Recognition of a DUF3783 protein by an antibody Fv

The target is a DUF3783 domain-containing protein from Thermococcaceae: MGKILLIGFSREEYKELKQLLKHELVCVPEYCKDWTVGSIVERKNLEGRCDWHLRKFIIMHNLTNEEIKNVIKLVKPRFKDVIFATTTPTSLTWRLEDLLQELIREDEYFKRRRFAKGPFLDIKF

The starting Fv is: VH: QVQLVQSGAEVKKPGASVKVSCKASGYTFTNGPMNWMRQAPGQGLEWMGWIILHIAKPTYADKFQGRVTFTLDTSISTAYMELSRLRSDDTAVYYCARFVKDPKTREFTSIWGQGTLVTVSS VL: DVVMTQSPLSLPVTLGQPASISCRSSQSFILLNGHQELHWYLQKPGQSPQLLIYEISNRASGVPDRFSGSGSGTDFTLKISRVEAEDVGVYYCMQQLFNGATFGQGTKLEIK

The predicted pose of the binder on its target:
């Protein structure tokens, strides 16, 4: 089942996203930073705040390409500087903290080089 | 030093099942995906699916959904692929493989088993 | 699902000459981390496949610099600047996505 992991969003921002998106939203608490991403996406109930990071992440798990496009289309106009990503078989094995560091490094790399639209997605509309 | 060693060749009749083993040595077995591919004689590589080792969660290619099962025995560092209701066109070399990217060094490595010939004949 | 189409399927080449193999995806991709998980493998006769290029353009450890990869979107290319005898075999592009992987049909490289 598809899930969307949220990091860097306040409680009010989380409520806004819940109204905007149909998928299961998971507010990932700080105690998960040493968990593997695979363990996080399989956990049924997580408790706590997800505003513990200065950067905003939306990490999509098991969404179709059309669903991914729609999430980005809905979210990007409303929230600045969001890092969008999907899980992969590789990233599911990483500690969350390692994934977030990689996503930040890649975001900074693409901003400096000004390649393609957005840091990580080749979406045709 | 890291190796994937597969079980030996098998001859099966149509309608039977086959279970191929893939034993890892030289590293920790519990992290990362294990992929399964096959290659019919004279044909290209075909991905069958993967299993995410640390959560034991399989994903199967659509073509094999319902006929293939991936399992693990972590106590002996071994992954298994079982294909049921065999047909003659299931004759192929079956491979296990790990594709691993280190998050610190960013190096990508690819480790393949030696292959297991499964022959399905009447 | 995604189909990966290689061209050509058969590639006879004279020793020392360049070679180029095309790989095209049926769909544009959405990739984690801005990297496309598009890889190139060589299967030499009687061997398991070995990694040549990962993530479009990175050479795997021990791969000679005569091999290079490029591309973006749906179009990817493997180039060999000077073909040597040990380069004989079948070349596969492979794309790995969050929900699976797909191989191209293979390109058989032979020396004329």
């Amino acid at each position: 089942m598809g899930k969307i992991l949220l990091i860097g969003f306040s409680r009010e921002e989380y409520k806004e996203l819940k109204q905007l998106l149909k998928h299961e939203l998971v507010c990932v608490p700080e105690y998960c930073k040493d968990w593997t991403v695979g363990s996080i996406v399989e956990r049924k109930n997580l408790e706590g705040r997800c505003d513990w990071h200065l950067r905003k992440f939306i990490i999509m798990h098991n969404l179709t390409n059309e669903e991914i496009k729609n999430v980005i289309k809905l979210v990007k106009p409303r929230f600045k500087d969001v890092i969008f990503a999907t899980t992969t078989p590789t990233s599911l094995t990483w500690r969350l903290e390692d994934l977030l560091q990689e996503l930040i490094r890649e975001d900074e790399y693409f901003k400096r080089r000004r390649f393609a639209k957005g840091p990580f997605l080749d979406i045709k509309f | 030093q890291v190796q994937l060693v597969q079980s030996g060749a098998e001859v099966k009749k149509p309608g039977a099942s086959v279970k191929v083993s893939c034993k890892a040595s030289g590293y920790t077995f519990t992290n990362g995906p294990m992929n399964w591919m096959r290659q019919a004689p004279g044909q290209g590589l075909e991905w069958m699916g993967w299993i995410i080792l640390h959560i034991a969660k399989p994903t199967y290619a659509d073509k094999f959904q319902g006929r293939v099962t991936f399992t693990l025995d972590t106590s002996i560092s071994t992954a298994y692929m079982e294909l049921s209701r065999l047909r003659s066109d299931d004759t192929a070399v079956y491979y296990c493989a790990r594709f691993v990217k280190d998050p610190k060094t960013r190096e990508f490595t690819s480790i393949w088993g030696q292959g297991t010939l499964v022959t399905v004949s009447s | 699902d995604v189909v990966m189409t290689q061209s050509p399927l058969s590639l006879p080449v004279t020793l020392g000459q360049p070679a180029s193999i095309s790989c095209r995806s049926s769909q544009s991709f959405i990739l984690l981390n801005g990297h496309q998980e598009l890889h190139w493998y060589l299967q030499k006769p009687g061997q398991s496949p070995q990694l040549l290029i990962y993530e479009i353009s990175n050479r795997a450890s021990g791969v000679p610099d005569r091999f290079s990869g490029s591309g973006s979107g749906t179009d990817f290319t493997l180039k060999i600047s000077r073909v040597e005898a040990e380069d004989v075999g079948v070349y596969y592009c492979m794309q790995q996505l969050f929900n699976g992987a797909t191989f191209g049909q293979g390109t058989k490289l032979e020396i004329k």

HC and LC mark the binder's heavy and light chains, and unmarked residues belong to the target. Numbering is sequential along each chain. All structures and effects on binding are computed predictions rather than measurements.

The site centres on the target loop around Pro89, against which HC Pro33, HC Trp50 and HC Ile52 rest. The heavy chain also reaches Thr36, Trp94 and the acidic helix residues Glu42, Asp98 and Glu102. The light chain meets Asn62, Asn65, Thr86 and Leu103.

The HC P33L mutation in CDR-H1 is predicted to help greatly. Proline touches only Pro89, whereas leucine spans Pro89 and Thr93. The pose shifts, bringing CDR-H2 against Ser39 and LC Leu32 against Ile72, so the benefit may come from both wider nonpolar coverage and reseating. This design becomes the baseline.

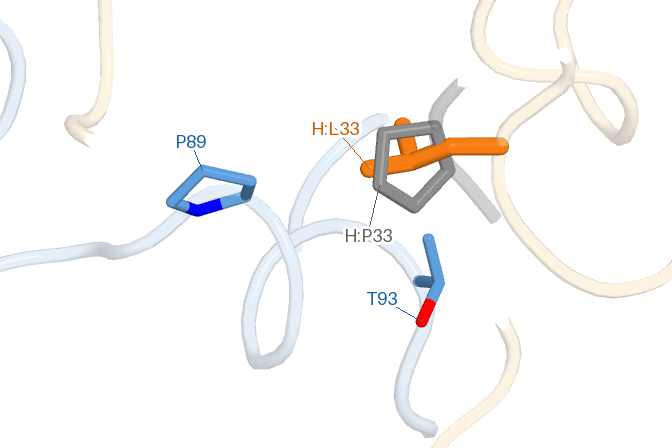
HC P33L beside Pro89 and Thr93, with the old side chain gray, the new one orange and target residues blue. These views use one predicted model apiece and draw its polar contacts as dashes; the text counts only contacts that most of the models share.

Bearing HC I52V, HC R106S, LC S28D and LC L31N, the Fv is expected to bind far less strongly, and the baseline stays. HC Val52 loses isoleucine's contact with Leu92, and HC Ser106 gives up the salt bridge to Glu102. New backbone hydrogen bonds to Asn65 and Arg105 apparently do not compensate, though no single mutation can be blamed.

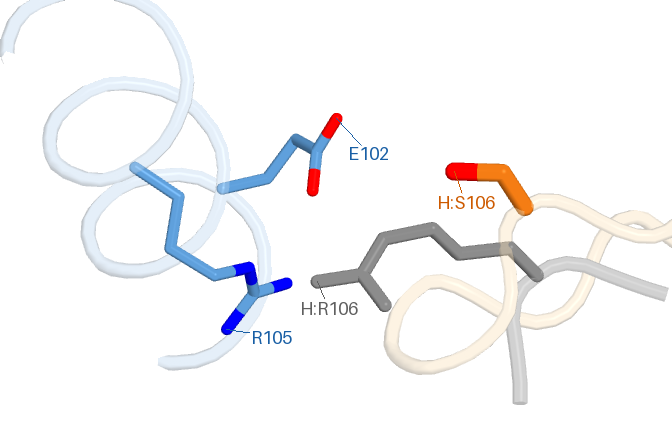
HC R106S with Glu102 and Arg105.

The design combining HC L33M, HC K101Y, LC I30L and LC L31E is modelled to engage the target far more weakly than the baseline and is dropped. The replaced residues include those lying against Pro89, Trp94 and the helix at Asn65 to Lys69. The complex cannot be placed reliably, so contacts cannot explain the loss.

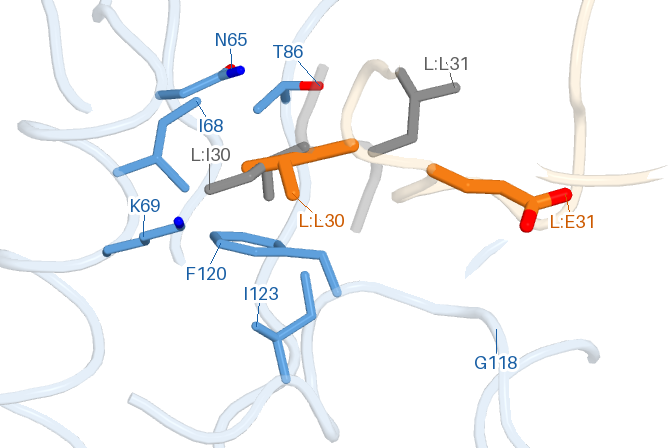
LC I30L and LC L31E with Asn65, Ile68, Lys69, Thr86 and Ile123.

With HC H54D in CDR-H2, predicted binding is enhanced, and the mutation is carried forward. Aspartate keeps histidine's hydrogen bond to Thr36 but not the one to Ser39, while LC Glu37 gains contact with Pro89. A compact acceptor may suit the threonine hydroxyl, although the contacts do not clearly explain the gain.

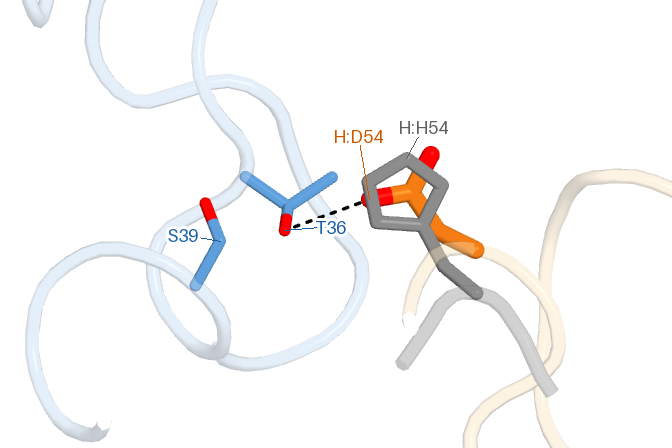
HC H54D with Thr36 and Ser39.

Set against the baseline, LC F98V in CDR-L3 is computed to bind more tightly. Phenylalanine touches only Asn62, while valine also meets Thr87, Thr88 and Leu92. The smaller, branched side chain probably settles against the loop where the ring cannot. It joins the baseline.

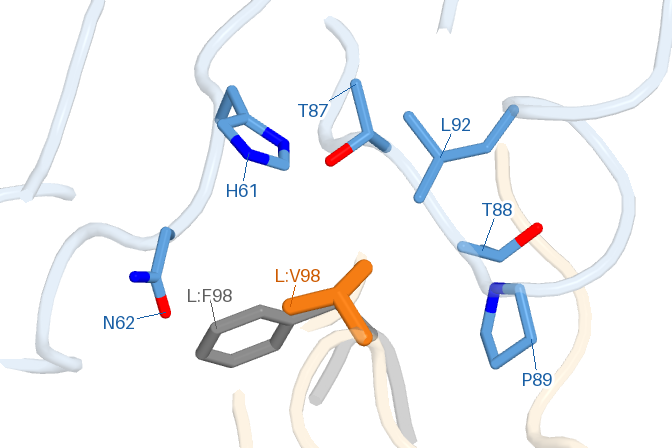
LC F98V with Asn62, Thr87, Thr88 and Leu92.

The HC K57R change in CDR-H2 seems to do little to predicted binding. Either side chain lies against Glu42 and forms a salt bridge with it, so the two cations appear interchangeable. Lysine is retained.

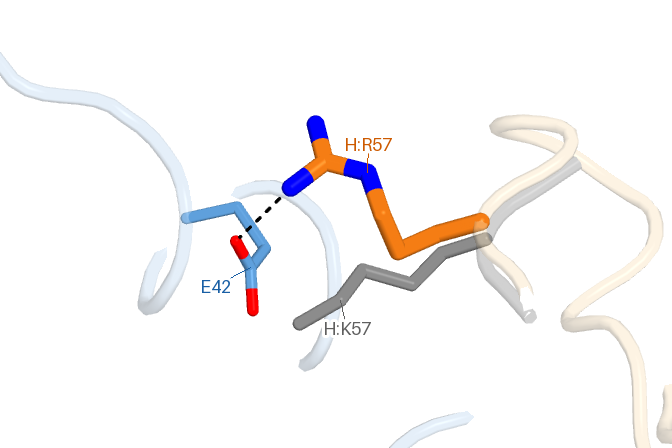
HC K57R with Glu42.

Carrying HC R106L, LC L31Q, LC Q96M and LC V98I, the Fv is predicted to bind more strongly, and all four enter the baseline. In CDR-H3, HC Leu106 trades the Glu102 salt bridge for packing against Trp94 and Glu102, and removes a positive charge near Arg105. LC Ile98 extends valine's reach to His61 and Pro89, LC Gln31 rests on Thr88, and LC Met96 keeps the contact with Pro89. Fuller packing and less repulsion are plausible causes, but the credit belongs to the set.

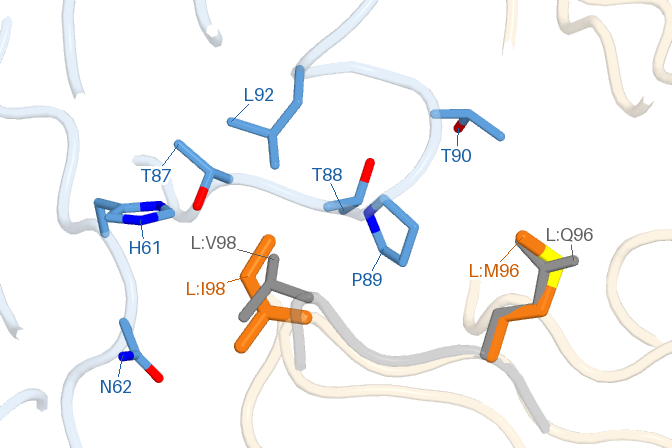
LC V98I and LC Q96M with His61, Asn62, Thr87 to Thr90, and Leu92.

The LC E37L design is expected to engage the target about as strongly as the baseline and is not kept. This CDR-L1 glutamate hydrogen-bonds to Thr88 and Thr90, whereas leucine leans on Pro89. Nonpolar contact, or relief from burying a charge, may offset the lost bonds.

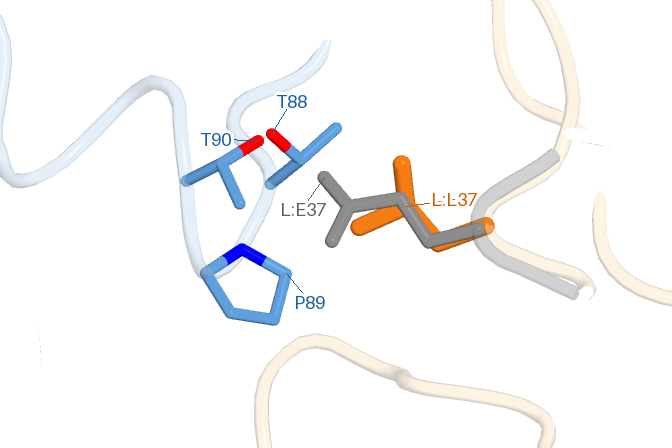
LC E37L with Thr88, Pro89 and Thr90.

With HC W50F, HC D54N, HC P103M and LC N33F, computed binding is diminished, and the baseline stands. The heavy-chain replacements keep their partners. LC Phe33 loses asparagine's hydrogen bond to the Thr86 backbone and spreads over Trp94, Leu99 and nearby helix residues, while LC Leu32 leaves Ile68 and Ile72. The ring may displace CDR-L1, but its effect is not isolated.

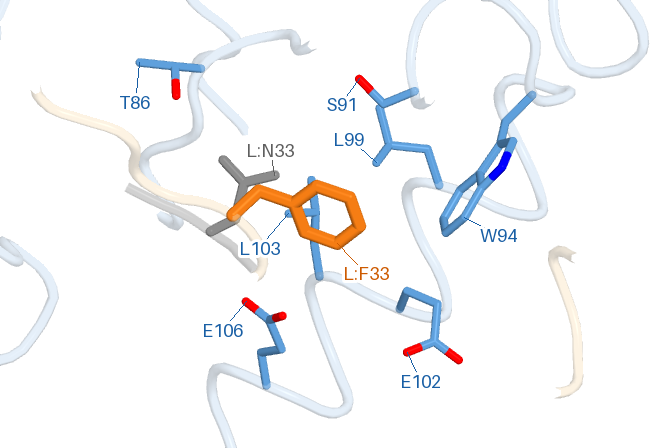
LC N33F with Thr86, Trp94, Leu99, Leu103 and Glu106.

LC G34R and the baseline are predicted to bind about equally, so glycine remains in CDR-L1. Arginine preserves the backbone hydrogen bond to Glu106 and reaches Tyr109 and Phe110. Its neighbours lose contacts with Ala85, Thr86 and Thr88, which may cancel the gain.

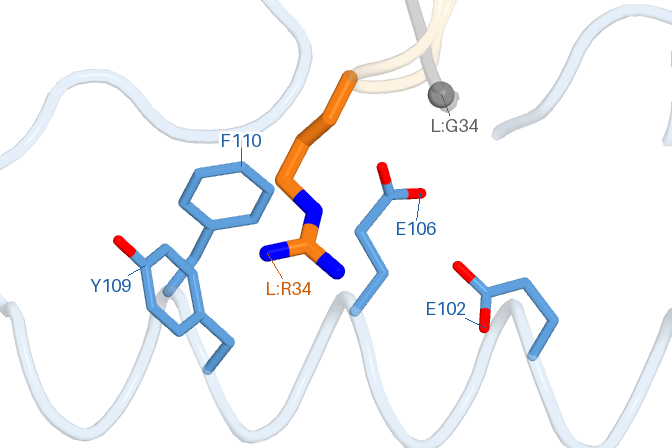
LC G34R with Glu102, Glu106, Tyr109 and Phe110.

The LC I98L change appears neutral for modelled binding, and isoleucine stays. Leucine touches the same residues, from His61 to Leu92, although LC Asn99 loses its hydrogen bond to Asn62. This patch seems to accept either branching pattern.

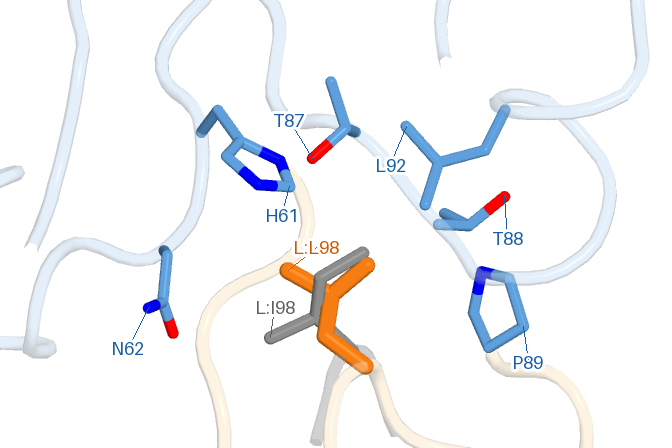
LC I98L with His61, Asn62, Thr87 to Pro89, and Leu92.

Bearing HC G32L, HC K101H, LC F29I and LC E37F, the Fv is expected to bind far less strongly, and the set is discarded. HC His101 keeps lysine's contacts and adds a hydrogen bond to Thr90, while HC Leu32 only grazes Thr93. LC Phe37 cannot make glutamate's bonds to Thr88 and Thr90, and the residues flanking LC Ile29 lose their backbone bonds to Asn65. This suggests a disturbed CDR-L1 without singling out a mutation.

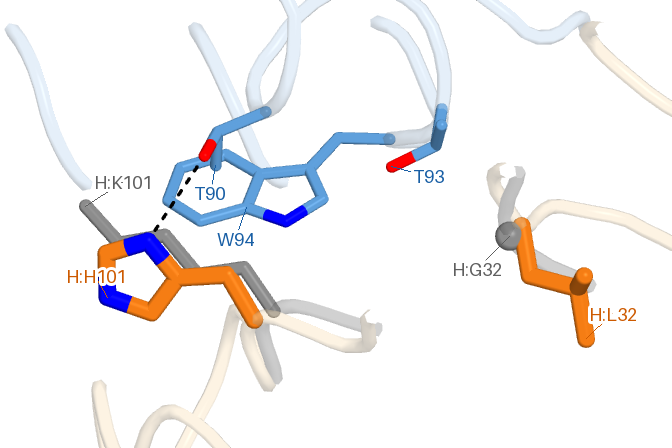
HC K101H and HC G32L with Thr90, Thr93 and Trp94.

The LC G34N design is computed to hold the target about as well as the baseline, which is retained. Asparagine merely brushes Phe110 and loses glycine's backbone bond to Glu106. LC His35 bonds to that glutamate instead, perhaps making up the difference.

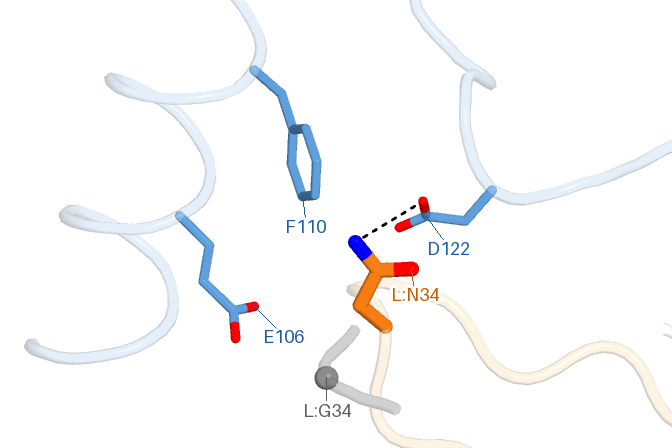
LC G34N with Glu106, Phe110 and Asp122.

With HC I55L in CDR-H2, predicted binding is essentially preserved. Both isomers cover the helix at Gly38 and Ser39, which seems indifferent to their difference in shape. Isoleucine is kept.

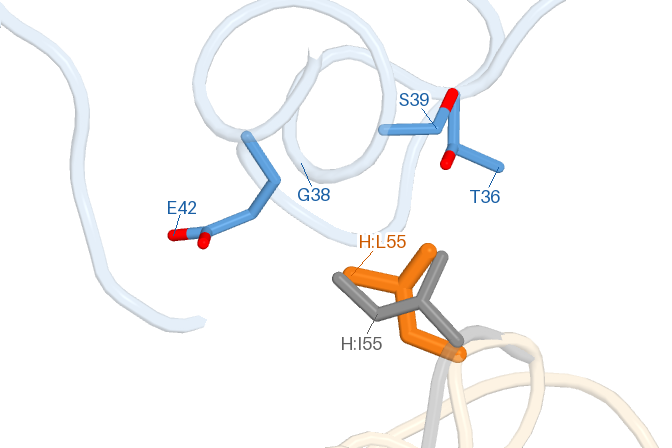
HC I55L with Thr36, Gly38, Ser39 and Glu42.

Compared with the baseline, LC L32F in CDR-L1 has about the same predicted affinity and is not adopted. Leucine already occupies the largely hydrophobic patch of Ile68, Ile72 and Phe84 to Thr86. Phenylalanine adds Met60 and Phe120, but neighbouring contacts with Thr88 and Glu106 lapse, possibly as the price of its bulk.

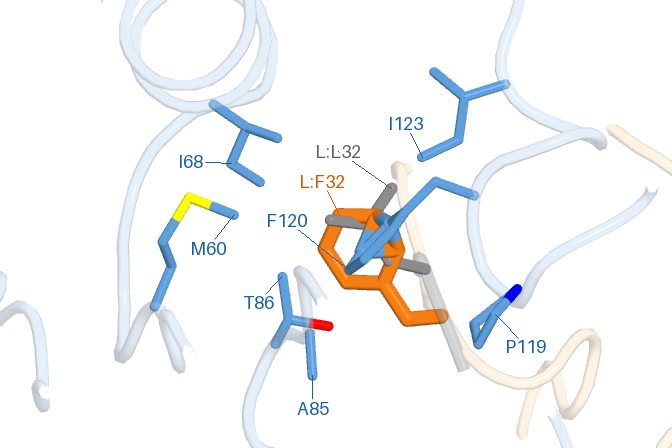
LC L32F with Met60, Ile68, Ala85, Thr86 and Phe120.

The best design overall carries HC P33L, HC H54D, HC R106L, LC L31Q, LC Q96M and LC F98I. Its interface is confidently modelled, and it is predicted to bind far better than the starting Fv.

Its sequence is: VH: QVQLVQSGAEVKKPGASVKVSCKASGYTFTNGLMNWMRQAPGQGLEWMGWIILDIAKPTYADKFQGRVTFTLDTSISTAYMELSRLRSDDTAVYYCARFVKDPKTLEFTSIWGQGTLVTVSS VL: DVVMTQSPLSLPVTLGQPASISCRSSQSFIQLNGHQELHWYLQKPGQSPQLLIYEISNRASGVPDRFSGSGSGTDFTLKISRVEAEDVGVYYCMQMLINGATFGQGTKLEIK

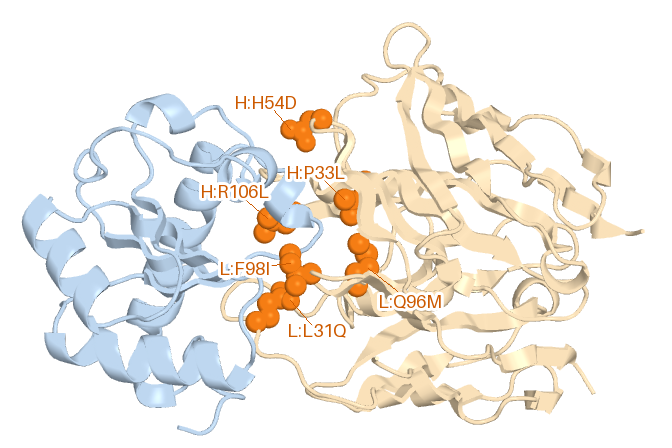
The final complex, with the target pale blue, the binder pale orange and side chains that differ from the start as orange spheres.

The predictions favor aliphatic packing around the target segment from Thr87 to Thr93. The clearest evidence is for leucine at HC 33 and a branched aliphatic residue at LC 98, while HC Leu106, LC Gln31 and LC Met96 are supported only as part of a group. Around this core, aspartate is preferred to histidine at HC 54 beside Thr36, either lysine or arginine at HC 57 pairs with Glu42, and leucine suffices at LC 32 against Ile68 and Ile72.

They disfavor proline at HC 33 and phenylalanine at LC 98. With less certainty about the cause, they also disfavor combinations that shorten HC 52 and HC 106 or loosen CDR-L1 from Asn65 and the adjoining hydrophobic patch. Larger side chains at LC 32 and LC 34 reach new partners at the expense of existing contacts and bring no predicted gain.